Scientist: The target is oligoribonuclease NrnB or cAMP/cGMP phosphodiesterase, of the DHH superfamily, possibly a single domain of it: MNNQKTLCIYHKNCADGFGAAWVVRKALGENAVEFYAASYQEEPPAVEGRDVVIVDFSYKRSVMEQIAQSASSVLVLDHHESAEAELAPLLASGVIQGKFDMNHSGAMLTWFHYFDVTPPNLIFFIEDRDLWKFDFNDTGAYMAAVFSYPQQFDVWDELARRPAKAMIDEGNAILRIQAQHVYQLQSQAFRTNIAGYDVPVANAPYFYASNLGHVLAIDEPFSATYSDSEGKRKYSLRSARSANGTGLNVADIAQRFGGGGHKHAAGFVISNEDLHHLSNPNGLQAQ

The starting design is a 63-residue helical minibinder: MFEELREAVEEMEKSGPDESGAFNVMGIILETLKFFDDNEGVDDELYSQYMELLAELLKLFDR

Here is the predicted structure of the unmutated complex.
Amino acid sequence: MNNQKTLCIYHKNCADGFGAAWVVRKALGENAVEFYAASYQEEPPAVEGRDVVIVDFSYKRSVMEQIAQSASSVLVLDHHESAEAELAPLLASGVIQGKFDMNHSGAMLTWFHYFDVTPPNLIFFIEDRDLWKFDFNDTGAYMAAVFSYPQQFDVWDELARRPAKAMIDEGNAILRIQAQHVYQLQSQAFRTNIAGYDVPVANAPYFYASNLGHVLAIDEPFSATYSDSEGKRKYSLRSARSANGTGLNVADIAQRFGGGGHKHAAGFVISNEDLHHLSNPNGLQAQ
Amino acid sequence: MFEELREAVEEMEKSGPDESGAFNVMGIILETLKFFDDNEGVDDELYSQYMELLAELLKLFDR
């Protein structure tokens, strides 16, 4: 197994996970490491005889034990509290090596594992957003620019070299145009009855569901945005978090249509033939 | 970050909104509110402050 590349497993589809993988690539070199984007719903990749590094991600204890039995070595760098509790026996026994630190993002923790120097701005802004620190005023703009680029190592090499101001200026332009689109879309909102509530509703692409939903939810029990595809309508619901409790639990509302979510952000899908039940979902269950 | 956005909105209330500047502030507020969707542990009072600021800003577009 001495000719096998290190296997770097990282959290799929997030900036922190890809950022951590980007740090491993920078540390080990692209010719020494192979990358696997992981999710909790998928089985782990084959690890037999390999040195394994898992960043911004960890499997449950039983899966990690199996990995450790097959791999030559296992290093875990993660910042999730439940994963720390889950894996503590394996760390204590030396079955796996690693560090958990809830004060750092996965990307930052990985940087400090491999490097003794200050990370690029990219790593600081990823952490600032991921941990909800917002120590930097322009994290939203910076990260908007980051999200507009593909998650590819060579692309992120270039992003990391850019001055923070260049990224922030680009991100502010992106956020400005998104705000203009949301403002136009909210002007086309109309009122309808959903589950017995008279609420604002708008047609919008799903990628504006949160932004537009928050605008429409001002002084409302909740708001809805929808998009249509393949004979079905997908509704996204938002309600305001408030000490006064003016916003409703939209997960409860979505569940009445067979959907779900969180108290203030939820969704459901309804077929076009069932839309006449929108005001009273009890009809969906009557048959 | 909230205080800087609040000061920007207050300045627009006094001086009249610059449309480009108003959309810049709105974009930052909306991006921040979007992050609350993914982070149930963030303080509800802070969310309410951003929502109130958004409502104030939107009134400036309507006069």

Where does it sit?

Colleague: Its second and third helices lie across target helices and loops, near aromatic W132, F134, Y183 and H214 and basic R129, R238 and R241. Residues numbered above 100 here are the target's, and the rest are the binder's. Every structure and effect we discuss is computed by a model, with no binding measured. Each round is compared with the reference, the best design so far.

Scientist: The first round makes L33→Y, L46→F and Y47→D. L33 and Y47 both pack against and hydrogen-bond to H214, Y47 also touches A240 and R241, and L46 grazes W132. What happens?

Colleague: The combination is predicted to weaken binding. F46 packs on W132 and Y33 stays against H214, but D47 keeps only R241, and both hydrogen bonds go. Those losses may matter, though no single substitution can be blamed.

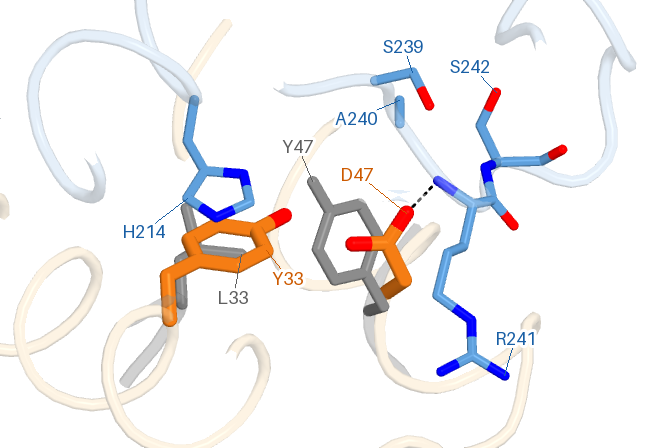
Y47→D and L33→Y near target H214, A240 and R241, with old side chains gray, new ones orange and target residues blue. Each close-up shows one of several predicted models, with close polar atoms joined by dashes; the discussion ignores those that don't recur across predictions.

Scientist: What about Y47→V alone, replacing that same ring beside H214, A240 and R241?

Colleague: Predicted affinity increases, and this becomes the reference. V47 merely brushes H264, while binder D37 now packs against H214 and D44 gains a salt bridge to K263. Perhaps the smaller side chain lets its neighbors settle closer. The H214 hydrogen bonds from positions 33 and 47 vanish here too, so their loss is a poor explanation for the first round.

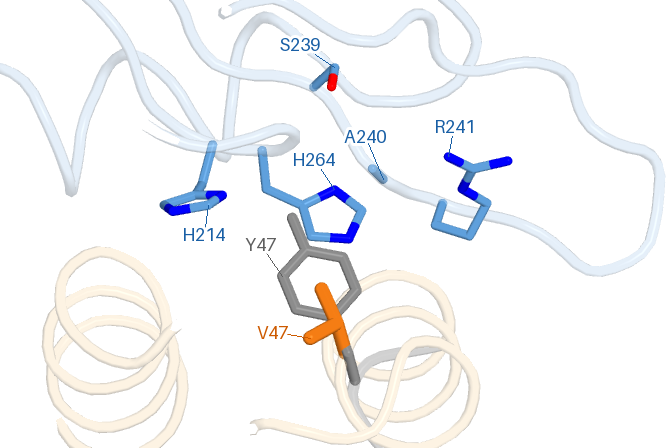
Y47→V among target H214, A240, R241 and H264.

Scientist: Next come M1→V, L33→F and A55→V, where the old residues touch F134, H214 and I218, respectively.

Colleague: That scores far below the reference. All three keep their partners and V1 adds N137, but binder L54 loses V215 and K34 shifts from S210 to N211. Extra bulk at 33 or 55 might displace the helices, although the contacts hardly explain so large a drop.

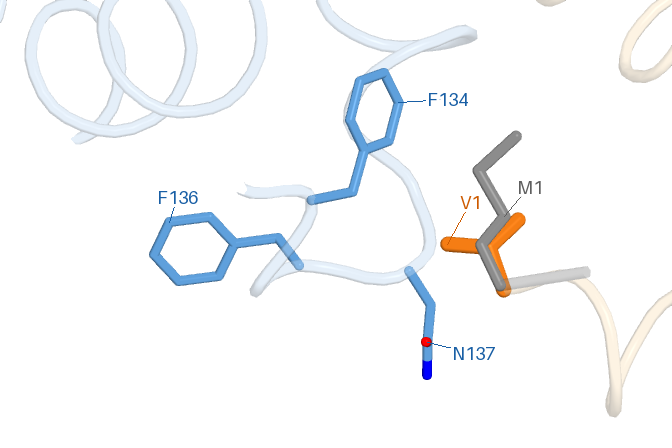
M1→V beside target F134, F136 and N137.

Scientist: And N24→L, E31→F and D62→A? N24 hydrogen-bonds to R176, E31 rests on L175, and D62 skims Y183.

Colleague: Together they are predicted to be neutral, so the reference stays. F31 reaches a hydrophobic patch of G140, M143, A144, F147 and L175, which should suit an aromatic ring. However, L24 trades the R176 hydrogen bond for contact with N172, and A62 has no lasting partner. Gains and losses may cancel.

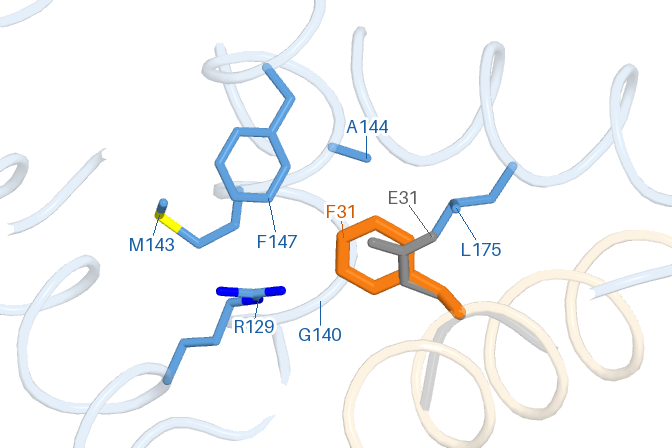
E31→F with target G140, M143, A144, F147 and L175.

Scientist: Suppose N24→L comes with F35→E and S48→A. Besides N24's bond to R176, that involves F35's packing on R129 and W132, and S48's hydrogen bond to the R241 backbone.

Colleague: Predicted affinity is essentially unchanged. E35 keeps both neighbors and forms a salt bridge with R129, while the hydrogen bonds from 24 and 48 disappear. The new charge pair could be offsetting those losses.

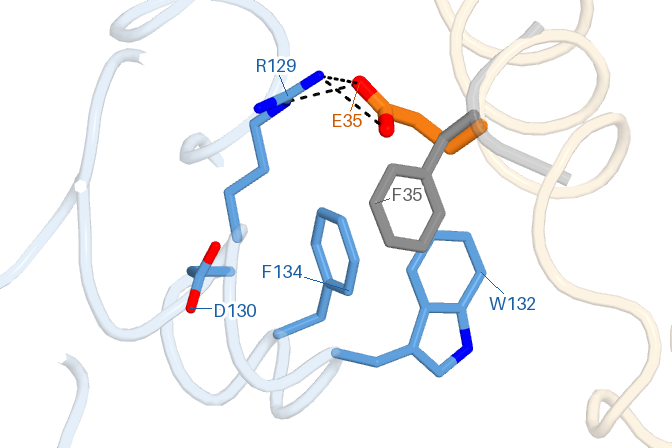
F35→E near target R129, W132 and F134.

Scientist: How about I28→T, F35→M and M51→W? I28 lightly touches N172 and L175, F35 lies on R129 and W132, and M51 meets H214, A217, I218 and A240.

Colleague: This scores level with the reference, which stays. T28 makes no consistent contact, M35 adds F134, and W51 meets the same residues as methionine did. The larger ring apparently finds nothing new to hold.

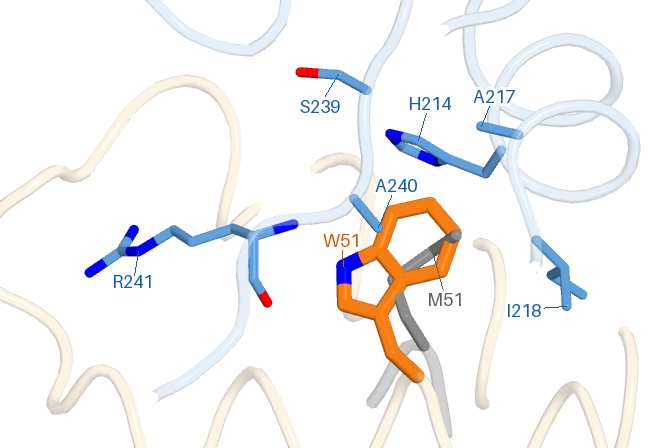
M51→W against target H214, A217, I218 and A240.

Scientist: Now L30→A, L33→K and F35→I. The leucines pack on N211 and H214, respectively, and F35 on R129 and W132.

Colleague: This variant is much less likely to bind, by the model, which cannot place it reliably, so there are no new contacts to read. Shrinking one leucine and charging the other plausibly disrupts the second helix's hydrophobic face, though I35 could contribute too.

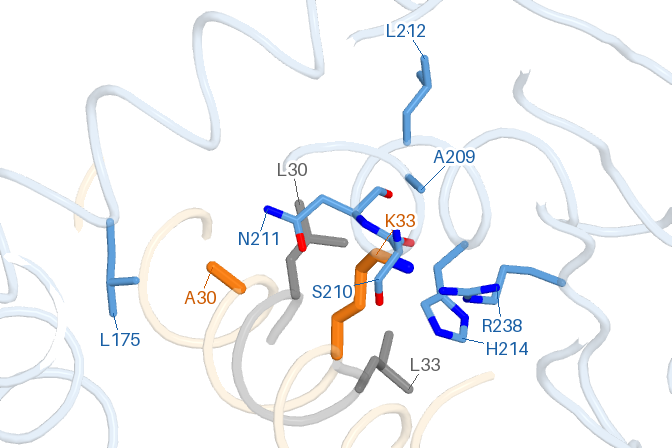
L33→K and L30→A laid onto the earlier design's pose, near target S210, N211, H214 and R238.

Scientist: What of D37→N, D44→E and L54→A? D37 pairs with R238 and hydrogen-bonds to S210 and H214. D44 pairs with R241 and K263, and L54 packs on V215 and I218.

Colleague: Predicted affinity decreases sharply. N37 retains only H214, E44 keeps R241 but loses K263, and A54 scarcely reaches I218. Removing the charge beside R238 and trimming the leucine are both plausible causes.

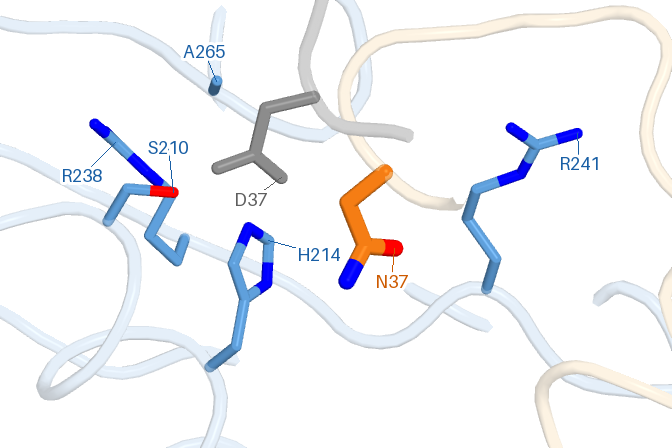
D37→N with target S210, H214, R238 and A265.

Scientist: Then N24→D, D44→F and L54→I, again changing the residues that hold R176, the basic R241 and K263, and the hydrophobic V215 and I218?

Colleague: These are predicted to be strongly deleterious, and no trustworthy bound arrangement emerges. Phenylalanine cannot form D44's salt bridges, and isoleucine's branching near the backbone may fit poorly at 54. Positions 44 and 54 change together in both this round and the preceding one, so their effects remain entangled.

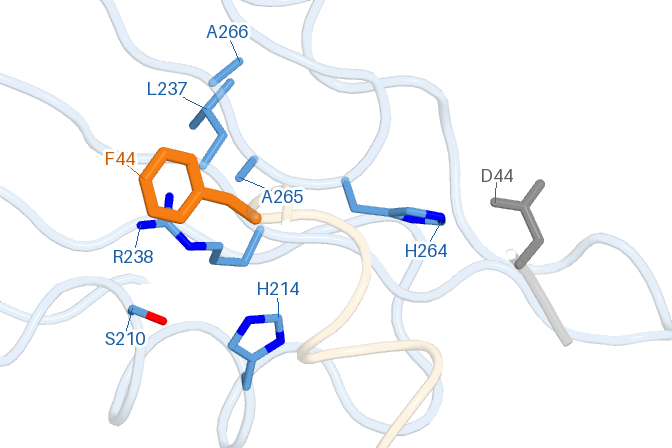
D44→F laid onto the earlier design's pose, with target H214, R238, H264 and A265.

Scientist: Consider E19→R, M51→E and F61→L. E19 has no regular target partner, M51 sits against H214, A217, I218 and A240, and F61 against Y183.

Colleague: They are predicted to strengthen binding, and all three enter the reference. E51 hydrogen-bonds to the backbone of R241 and S242. L61 keeps its packing on Y183 and adds a backbone hydrogen bond to it, while R19 just grazes that tyrosine. A carboxylate can accept bonds from a loop's backbone amides, which methionine and tryptophan do poorly. That may help, but the credit belongs to the group.

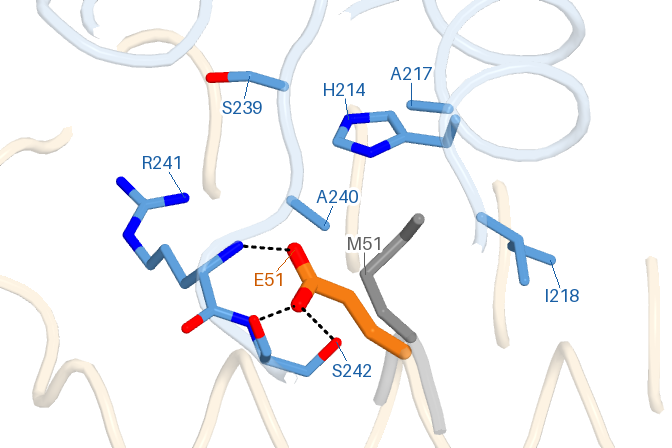
M51→E near target A240, R241 and S242.

Scientist: What do I28→S, F36→E and E40→L do? I28 brushes N172 and L175, F36 packs on W132, and E40 hydrogen-bonds to H262.

Colleague: The design scores below the reference, even though E36 stays on W132 and gains a salt bridge to R241. L40 touches H262 without the hydrogen bond, and S28 only grazes L175. The lost bond, or the cost of placing a charge against tryptophan, may outweigh the new pair.

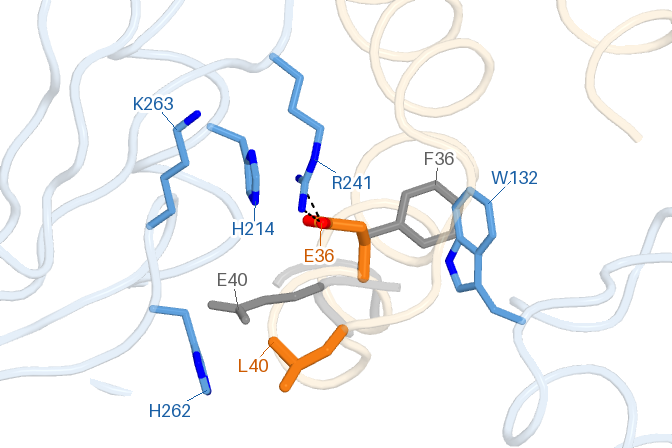
F36→E and E40→L near target W132, R241 and H262.

Scientist: And E11→D, a first-helix residue with no persistent target contact?

Colleague: It is predicted to be neutral and is not kept. D11 also stays clear of the target and carries the same charge, so little effect would be expected.

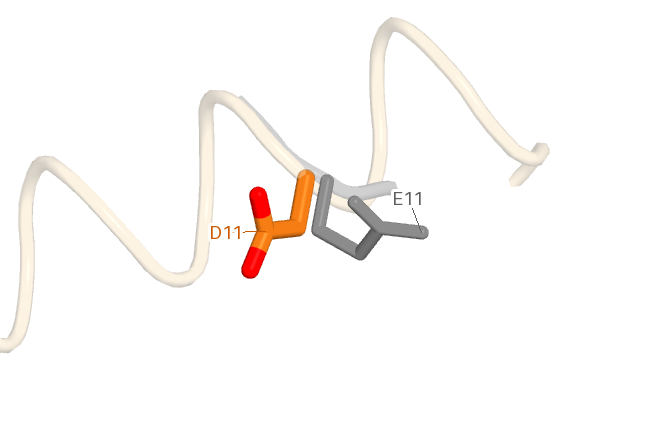
E11→D, with no target residue close enough to draw.

Scientist: T32 has no stable partner in the current reference either. What does T32→M do?

Colleague: Predicted affinity holds about steady, so threonine stays. M32 reaches F134, but that contact from a flexible side chain seems to add little.

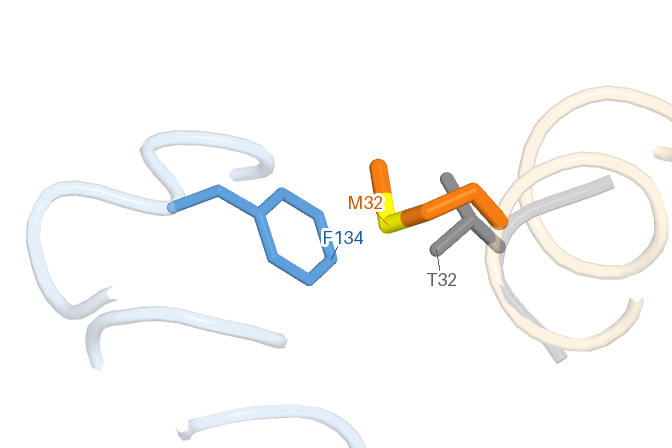
T32→M beside target F134.

Scientist: What if E31→F and F35→E are combined with F36→A? E31 touches L175, F35 contacts R129, W132 and F134, and F36 rests on W132.

Colleague: This is more likely to bind, by the model, and becomes the reference. F31 fills the patch around M143, F147 and L175, also reaching R129 and F134. E35 pairs with R129, A36 still touches W132, and binder T32 gains a backbone hydrogen bond to W132. The ring and the acid have effectively swapped places, so each probably faces a better-matched surface. Their earlier neutral rounds both included N24→L, which might have masked a benefit, but A36 and the changed background could also matter.

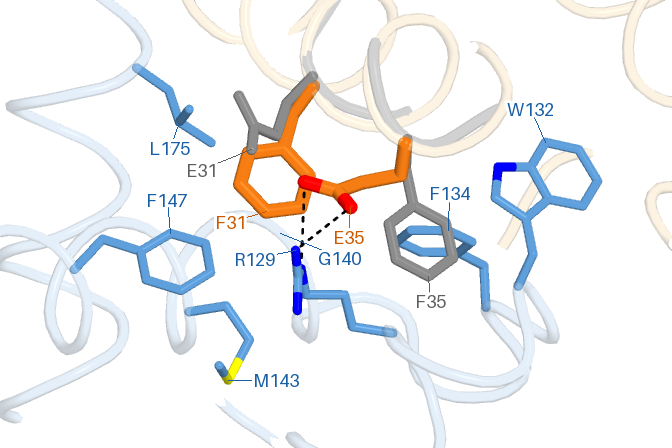
E31→F and F35→E among target R129, F134, M143, F147 and L175.

Scientist: Next are E4→L, L46→I and E52→R. E4 touches N137, L46 packs on W132, and E52 skims S242 and A243.

Colleague: The variant scores about the same as the reference and is set aside. Each new residue keeps the old partners, suggesting these positions tolerate some variety.

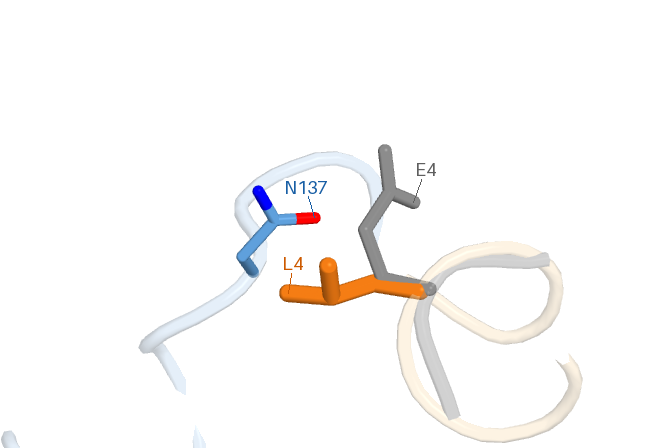
E4→L beside target N137.

Scientist: How do E35→L, L58→K and D62→L fare? E35 has the R129 salt bridge, L58 packs on Y183 and V215, and D62 hydrogen-bonds to Y183.

Colleague: Predicted affinity decreases. L35 and L62 still touch R129 and Y183, respectively, but lose the polar bonds. K58 leaves Y183 and hydrogen-bonds to the V215 backbone. The missing salt bridge and the looser hold on Y183 are both reasonable suspects.

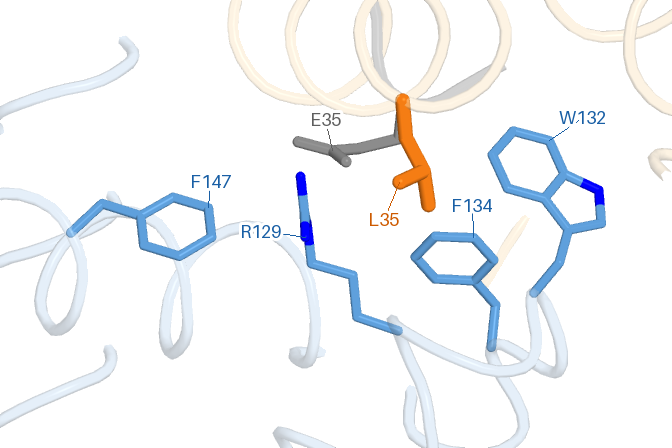
E35→L near target R129, W132 and F134.

Scientist: And E4→Q, R19→D and F31→R? E4 contacts N137, R19 grazes Y183, and F31 occupies the hydrophobic patch.

Colleague: The set is predicted to be deleterious. Q4 gains a hydrogen bond to N137, and D19 has no steady partner. R31 retains only F147 and L175 and brings its positive charge close to R129. Lost packing and repulsion are the likeliest reasons, though R31 is not tested alone.

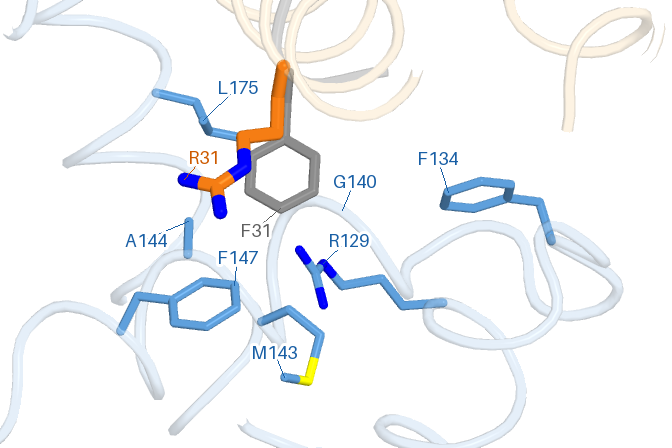
F31→R with target R129, M143, F147 and L175.

Scientist: Which design comes out best overall?

Colleague: The one carrying E19→R, E31→F, F35→E, F36→A, Y47→V, M51→E and F61→L. It scores far above the start, with a confidently predicted interface: MFEELREAVEEMEKSGPDRSGAFNVMGIILFTLKEADDNEGVDDELVSQYEELLAELLKLLDR

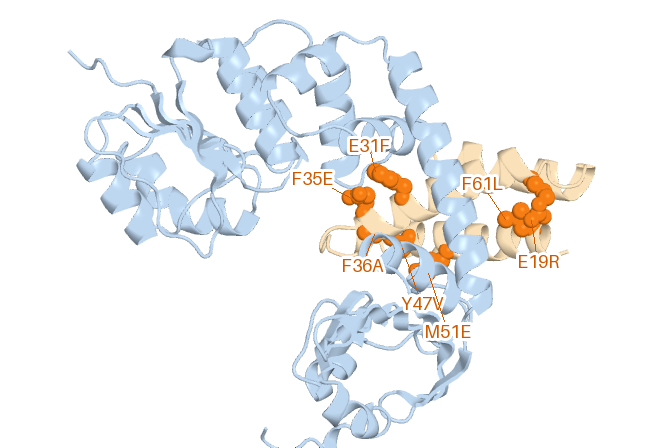
The final complex, with the target pale blue, the binder pale orange and side chains that differ from the start as orange spheres.

Scientist: So what does this target want from a binder?

Colleague: The predictions favor hydrophobic packing flanked by well-placed acids. That means an aromatic at binder position 31 for the M143, F147 and L175 patch, and leucines at 30, 33, 54 and 58 along the target's N211 to I218 stretch. F23, M26 and L61 gather around Y183, while A36, V42 and L46 meet W132. E35, D37 and D44 pair with R129, R238 and R241, respectively, E51 bonds to the R241 and S242 backbone, and E40 to H262.

The clearest single preference is valine over tyrosine at 47, since most other evidence comes from grouped substitutions. Those disfavor positive charge at 31, aromatics or lysine at 33, shrinking the leucines at 30 and 54, and removing the acids at 37, 40 or 44. An added contact or salt bridge does not by itself guarantee better predicted binding.